# Tuning a minibinder against a BON domain-containing protein

Target, a BON domain-containing protein from Thermomonosporaceae: MATDNASHPLAVHIRDRLASDARTVEFGIDVVVREDVVVLRGQVATARRRALIEAVAREAASGLRIANDVTVVELPHQARRADGASW

Starting binder, 79 residues: SMAAILAKLVQQSRLALQYIQDVYPDDPKEKMKLLKKYMKGVKKYIKMAKKAGNKKAYRRFMMLLAAAQKDYDKLKAAQ

The predicted pose of the binder on its target:
């Protein structure tokens, strides 16, 4: 246990890649390495975003398996979606 | 606390930008309008973070502003 899960050099590398990659520019995802698995946790607005984050992480993961625990949360859409009668 | 408020605003702003980028609106001109409104709001949050001395929130809002500006500029160039 020379490195902990969150301070693991690979976890730091993947977080840096998520932040710097023009496709994601992502700083809100936790990255933890457990033995041979990279675990991604956090919330994103869309399934497309969840998949993109996994793809970028996989490119940086040095062959380790990705466990994508990122969840998709929908933002409230204002009265427009709630009002089916007037539009 | 101010730190908790700013952290919540960063998270909400992050999710809002993802929604604008990935889903809504489809119309390039409407998307540009929404990005402008988004950036105006984030600039206010940057001032809040700076006043509070919250370097982490400041940096994160700056990243969101830059990403939104880049998308806006790309759409504008395509017009």
């Amino acid at each position: 246990m020379a490195t902990d899960n969150a301070s693991h050099p690979l976890a730091v590398h993947i977080r840096d890649r998520l932040a710097s990659d023009a496709r994601t520019v992502e700083f809100g995802i936790d990255v933890v390495v457990r033995e041979d698995v990279v675990v991604l946790r956090g919330q994103v607005a869309t399934a497309r975003r969840r998949a993109l984050i996994e793809a970028v992480a996989r490119e940086a993961a040095s062959g380790l398996r990705i466990a994508n625990d990122v969840t998709v949360v929908e933002l409230p859409h204002q009265a427009r979606r709630a009002d089916g009668a007037s539009w | 606390s101010m730190a908790a408020i700013l952290a919540k605003l960063v998270q909400q702003s992050r999710l809002a930008l993802q929604y604008i980028q990935d889903v809504y609106p489809d119309d390039p001109k409407e998307k540009m309008k929404l990005l402008k409104k988004y950036m105006k709001g984030v600039k206010k949050y940057i001032k809040m973070a700076k006043k509070a001395g919250n370097k982490k929130a400041y940096r994160r809002f700056m990243m969101l502003l830059a990403a939104a500006q880049k998308d806006y500029d790309k759409l504008k160039a395509a017009q």

The site on the target is mostly loops, including V25 to G28 and Q43 to T46, along with helical R48 and R49. Binder helix 1 makes most of the starting contacts, while helix 3 rests against target F27.

Every structure and every effect on binding described here comes from computation rather than experiment. Each step mutates the running best, which at first is the starting binder.

## Step 1: R60K and L64F

Binder R60 and L64, in helix 3, both lie against target F27. Should R60K with L64F be prioritized when choosing binders to make?

Prediction: No, predicted binding falls. F64 still meets target F27, but K60 has no lasting contact, and binder V10 and R14 lose the ring too. The pair may disturb the fit around it.

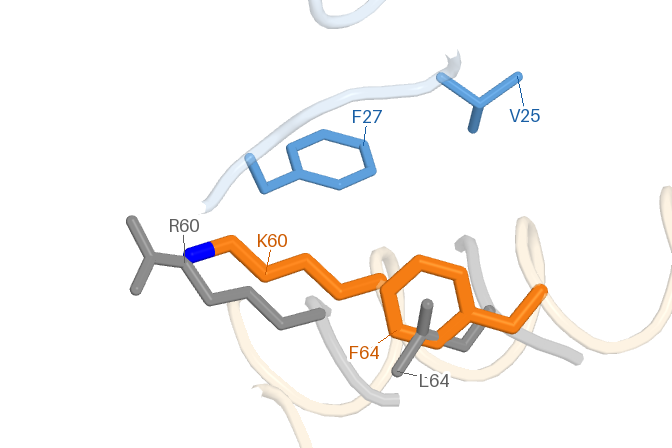
R60K and L64F near target V25 and F27, with old side chains gray, new ones orange and target residues blue. Throughout, dashed lines are the polar contacts of just the one model drawn; only those that persist from model to model count as bonds in the text.

## Step 2: L64E and K70E

In helix 3, binder L64 contacts target F27, and K70 grazes target A22. With both changed to glutamate, does the variant bind less or more avidly than the running best?

Prediction: Far less avidly, as modelled. Neither glutamate settles on the target, and binder V10 and R14 again lose target F27. A carboxylate is probably a poor partner for that ring, though neither mutation is tested alone.

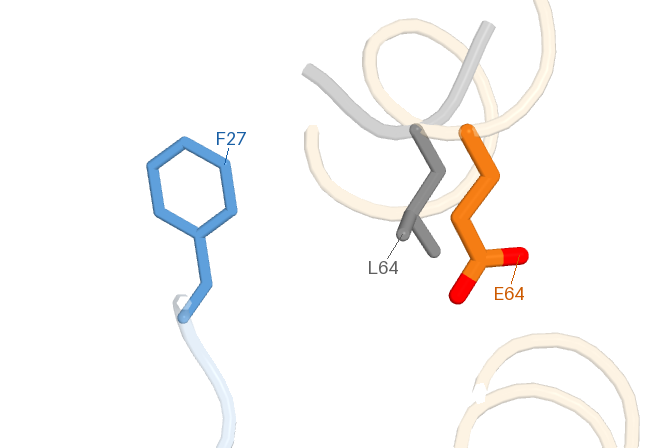
L64E beside target F27.

## Step 3: D22K

Binder D22, in helix 1, touches and hydrogen-bonds to target T46 and forms a salt bridge with target R49. Is D22K expected to keep, gain or lose binding?

Prediction: Likely to lose a great deal. The variant cannot be placed reliably on the target. Reversing the charge plausibly turns attraction to target R49 into repulsion.

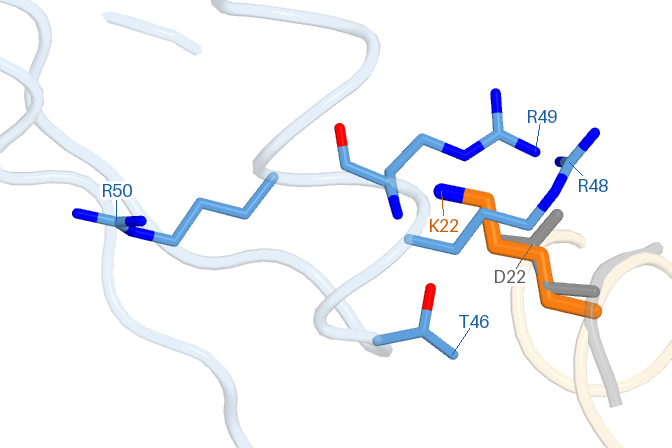
D22K laid onto the earlier pose, with target T46, R48, R49 and R50.

## Step 4: R60Y and A67K

In helix 3, binder R60 rests on target F27, while A67 just brushes target V25. Is binding preserved, improved or reduced following R60Y and A67K?

Prediction: Computed binding is reduced. Y60 keeps target F27 and K67 reaches target V25, but binder V10 and R14 lose F27, and binder Q21 loses its hydrogen bond to target R49. The new side chains may gain their fit at helix 1's expense.

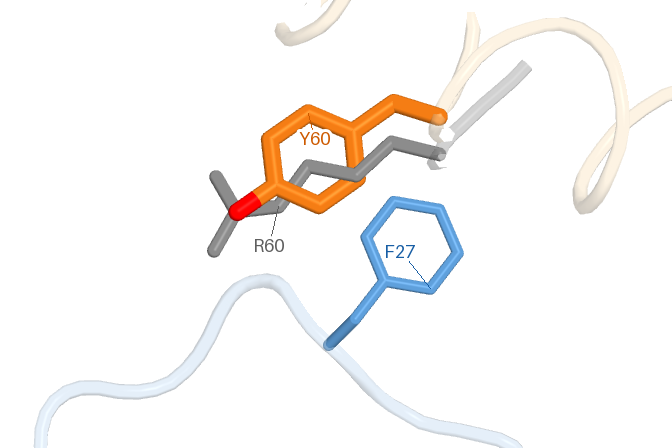
R60Y beside target F27.

## Step 5: Q18A and M63E

Binder Q18, in helix 1, hydrogen-bonds to target E26 and the A45 backbone and lies against target V44 and R49. Binder M63, in helix 3, contacts target F27. Is the variant with Q18A and M63E worse at binding than the running best?

Prediction: Yes, it is predicted to be far worse, and no dependable pose emerges. Alanine cannot supply glutamine's hydrogen bonds, and glutamate puts charge beside a hydrophobic ring. Either could be responsible.

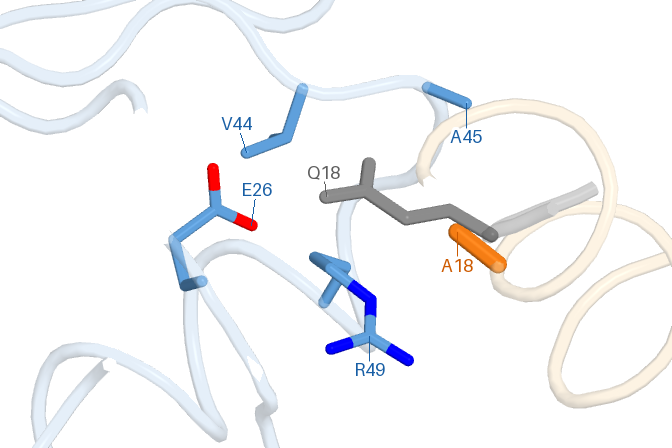
Q18A with target E26, V44, A45 and R49.

## Step 6: Q12K

Binder Q12, in helix 1, makes no lasting contact with the target. Should Q12K be considered a gain-of-binding variant?

Prediction: Yes, it gains predicted binding and becomes the running best. K12 has no consistent partner in this model either, so the contacts do not explain the gain.

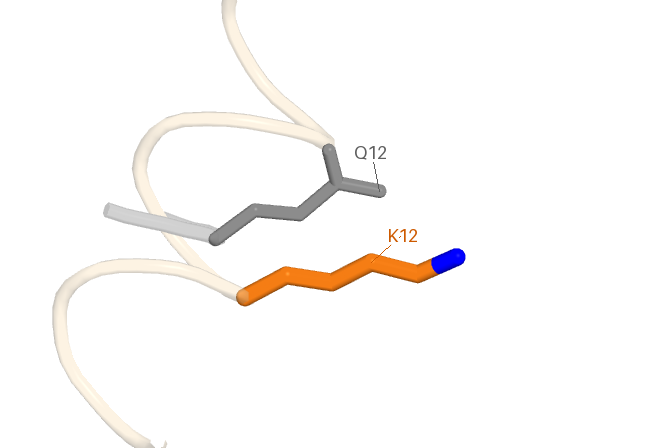
Q12K, with no target residue close enough to draw.

## Step 7: L9M and G41K

Neither binder L9, in helix 1, nor G41, in helix 2, holds a target contact. Should L9M with G41K be prioritized?

Prediction: There is no particular reason to, as modelled binding is about unchanged, and neither mutation is kept. M9 stays unengaged, while K41 hydrogen-bonds to the target A85 backbone and leans on target W87. Added contacts need not bring a net benefit.

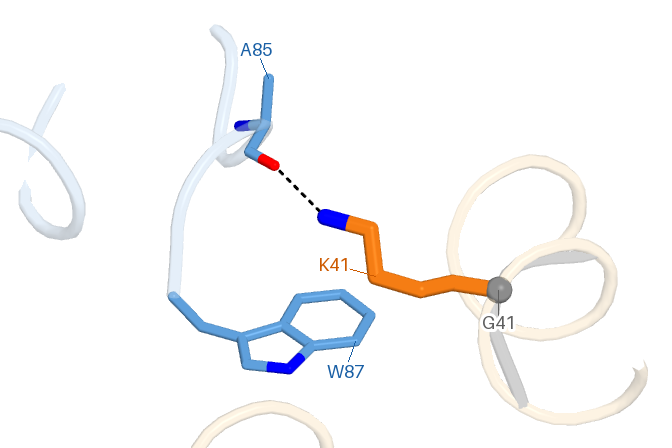
G41K with target A85 and W87, the old binder laid onto the new pose.

## Step 8: R14S and A67Y

Binder R14, in helix 1, lies along target E26, F27 and G28, forms a salt bridge with E26 and hydrogen-bonds to the target Q43 backbone. Binder A67 now sits against target V25. Do R14S and A67Y make binding less or more avid?

Prediction: Much less avid, by computation, with no reliable pose. Serine is probably too short to replace arginine, and tyrosine may crowd target V25, but the effects cannot be separated.

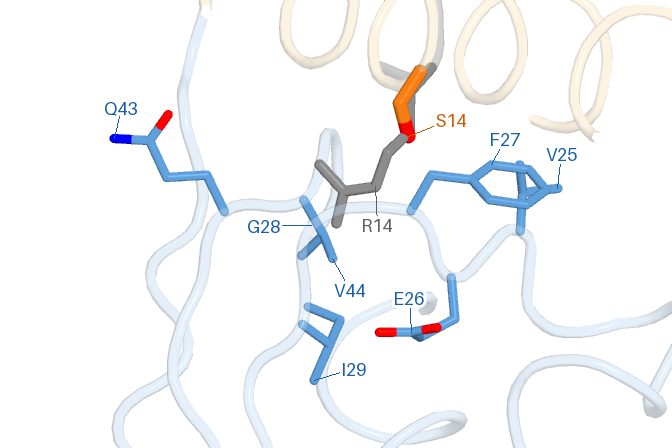
R14S with target V25 to I29, Q43 and V44.

## Step 9: R14H and R60M

Binder R14 links target E26 and Q43 and, like binder R60, touches target F27. Is the variant with R14H and R60M expected to keep, gain or lose binding?

Prediction: Likely to lose heavily. Both new residues touch target F27, but the salt bridge and backbone hydrogen bond disappear. The pose shifts, removing the packing of binder V10 against target F27 and of binder D22 against target T46. Shorter, mostly neutral histidine may be unable to anchor helix 1, although R60M could contribute.

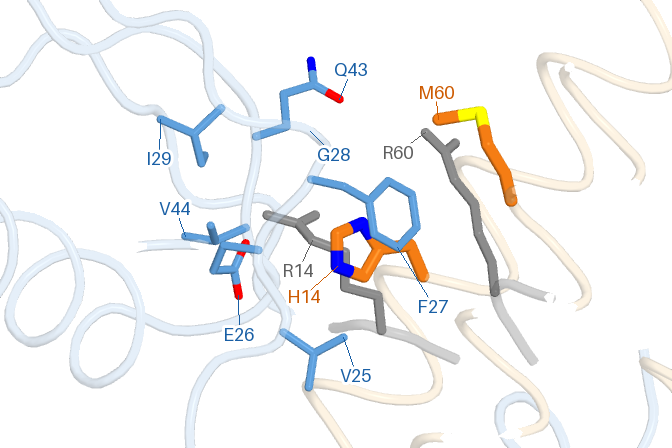
R14H and R60M with target V25 to I29, Q43 and V44.

## Step 10: R14K and R60S

The same two binder arginines flank target F27, with R14 also pairing with target E26. Is binding preserved, improved or reduced following R14K and R60S?

Prediction: Greatly reduced in the model. K14 retains the salt bridge and backbone hydrogen bond but no longer lies snugly along target E26 to G28. S60 still touches target F27. Arginine's flat end may matter beyond its charge, though R14K is not isolated here.

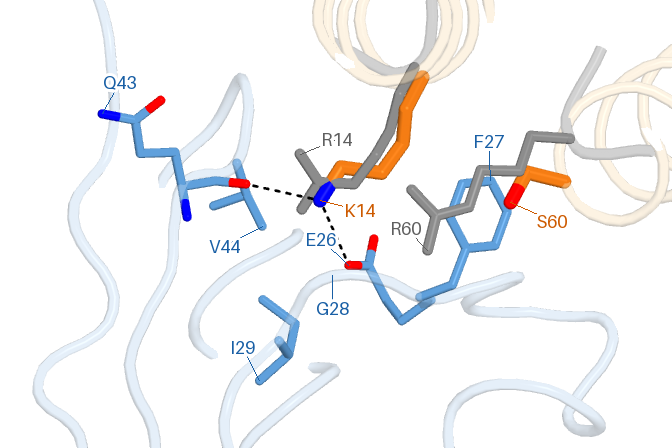
R14K and R60S with target E26 to I29, Q43 and V44.

## Step 11: K70R

Binder K70, in helix 3, only skims target A22. Is the K70R variant worse at binding than the running best?

Prediction: No, it is predicted to be roughly equivalent, and the running best stands. R70 grazes target A22 and V25, probably too lightly for this conservative swap to matter.

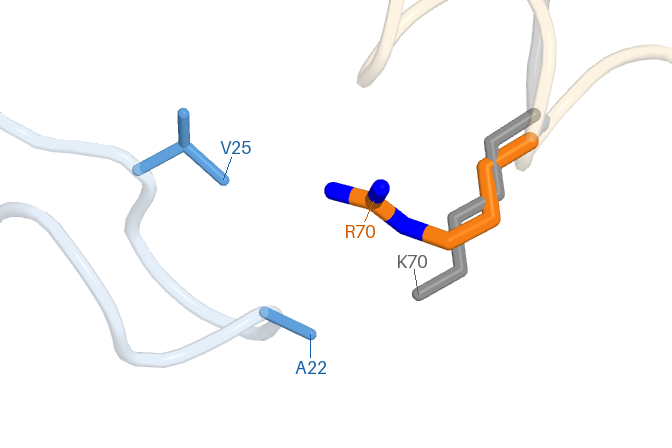
K70R near target A22 and V25.

## Step 12: Y45L

Binder Y45, in helix 2, makes a glancing contact with target S86. Should Y45L be considered a gain-of-binding variant?

Prediction: No, it loses predicted binding. L45 has no persistent target contact, but so small a difference does not readily explain the decline.

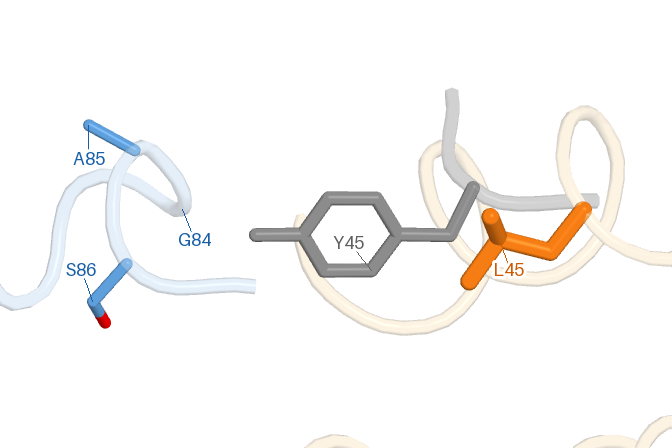
Y45L near target G84, A85 and S86.

## Step 13: P25R and K70R

Binder P25, in the loop after helix 1, has no regular target partner, and binder K70 brushes target A22. Should P25R with K70R be prioritized?

Prediction: Yes, computed binding rises, and both mutations join Q12K in the running best. Binder R25 rests against target R48 despite their like charges, and binder D22 gains contact with R48 too. R70 only grazes target A22 and V25. Since K70R alone changes little, P25R is the likelier source, perhaps through this added packing.

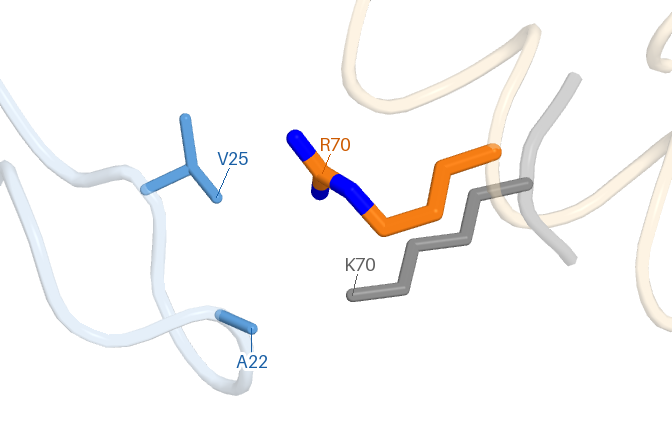
K70R, one of the two mutations, near target A22 and V25.

## Step 14: A16M and D22W

In helix 1, binder A16 touches target W87, while D22 engages target T46, R48 and R49. Do A16M and D22W make binding less or more avid?

Prediction: Far less avid, as modelled. M16 reaches target L75, A79 and W87. W22 touches target T46 and R48 but lacks aspartate's hydrogen bond and salt bridge. Binder Q18 and Q21 also lose hydrogen bonds to target E26 and R49, respectively. The lost polar network probably outweighs the new packing, though neither mutation is isolated.

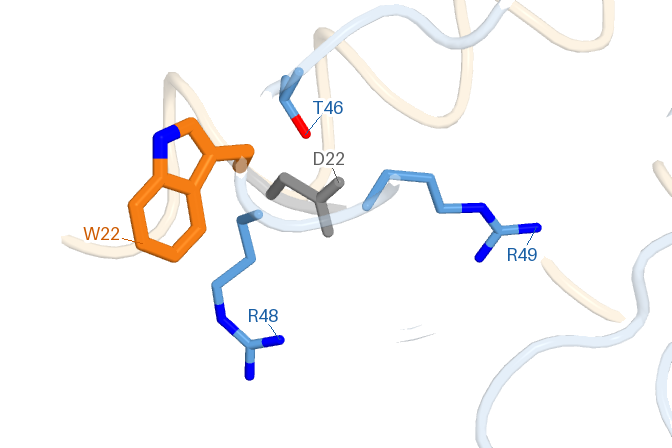
D22W with target T46, R48 and R49.

## Step 15: Q21E

Binder Q21, in helix 1, hydrogen-bonds to target R49. Is Q21E expected to keep, gain or lose binding?

Prediction: Likely to lose binding. E21 forms a salt bridge with target R49, but binder A67 loses its packing against target V25. With binder D22 already paired to that arginine, a second acid may add little while nudging the fit elsewhere.

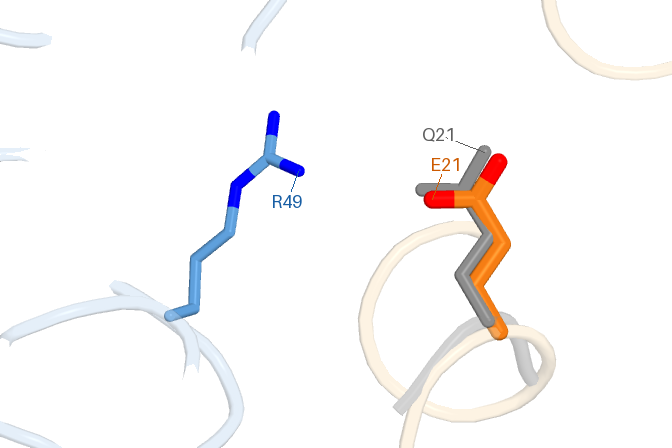
Q21E beside target R49.

## Step 16: R14Q

Binder R14 lies along target E26 to G28, pairing with E26 and bonding to the target Q43 backbone. Is binding preserved, improved or reduced following R14Q?

Prediction: Expected binding is sharply reduced. Q14 touches target E26 and hydrogen-bonds to it and the target V25 backbone, but loses the salt bridge and the contacts with target F27, G28 and Q43. This single mutation suggests that the site needs arginine's combination of charge, reach and shape.

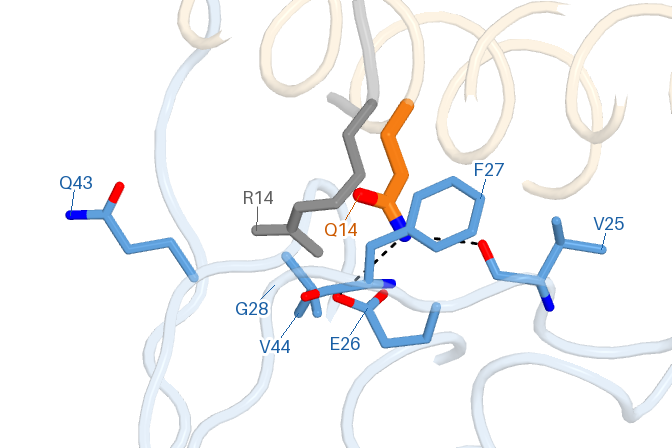
R14Q with target V25 to G28, Q43 and V44.

## What this target wants from a binder

The best design overall carries Q12K, P25R and K70R, and is predicted to bind far better than the start, with a confidently modelled interface.

Final binder: SMAAILAKLVQKSRLALQYIQDVYRDDPKEKMKLLKKYMKGVKKYIKMAKKAGNKKAYRRFMMLLAAAQRDYDKLKAAQ

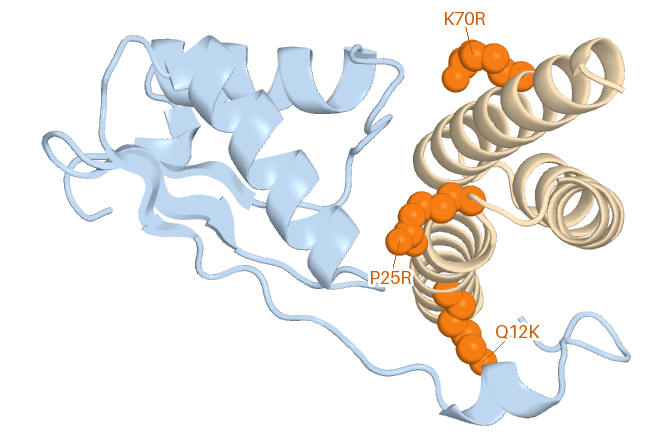
The final complex, with the target pale blue, the binder pale orange and side chains that differ from the start as orange spheres.

The predictions favor a polar core on binder helix 1: arginine at 14 for target E26 and the Q43 backbone, glutamine at 18 for target E26 and the A45 backbone, neutral glutamine at 21 for target R49, and aspartate at 22 for target T46 and R49. Evidence for position 18 comes from a paired mutation.

Around target F27, they favor keeping nonpolar binder V10, M63 and L64 alongside R60, although that advice rests on contacts and paired mutations. At the edges, they favor binder R25 against target R48, tyrosine at binder 45, and binder K12, which in the final model joins A16 and I20 against target W87.

The predictions argue against replacing binder R14 or D22, placing acids beside target F27, and accepting new contacts at the cost of the existing polar network.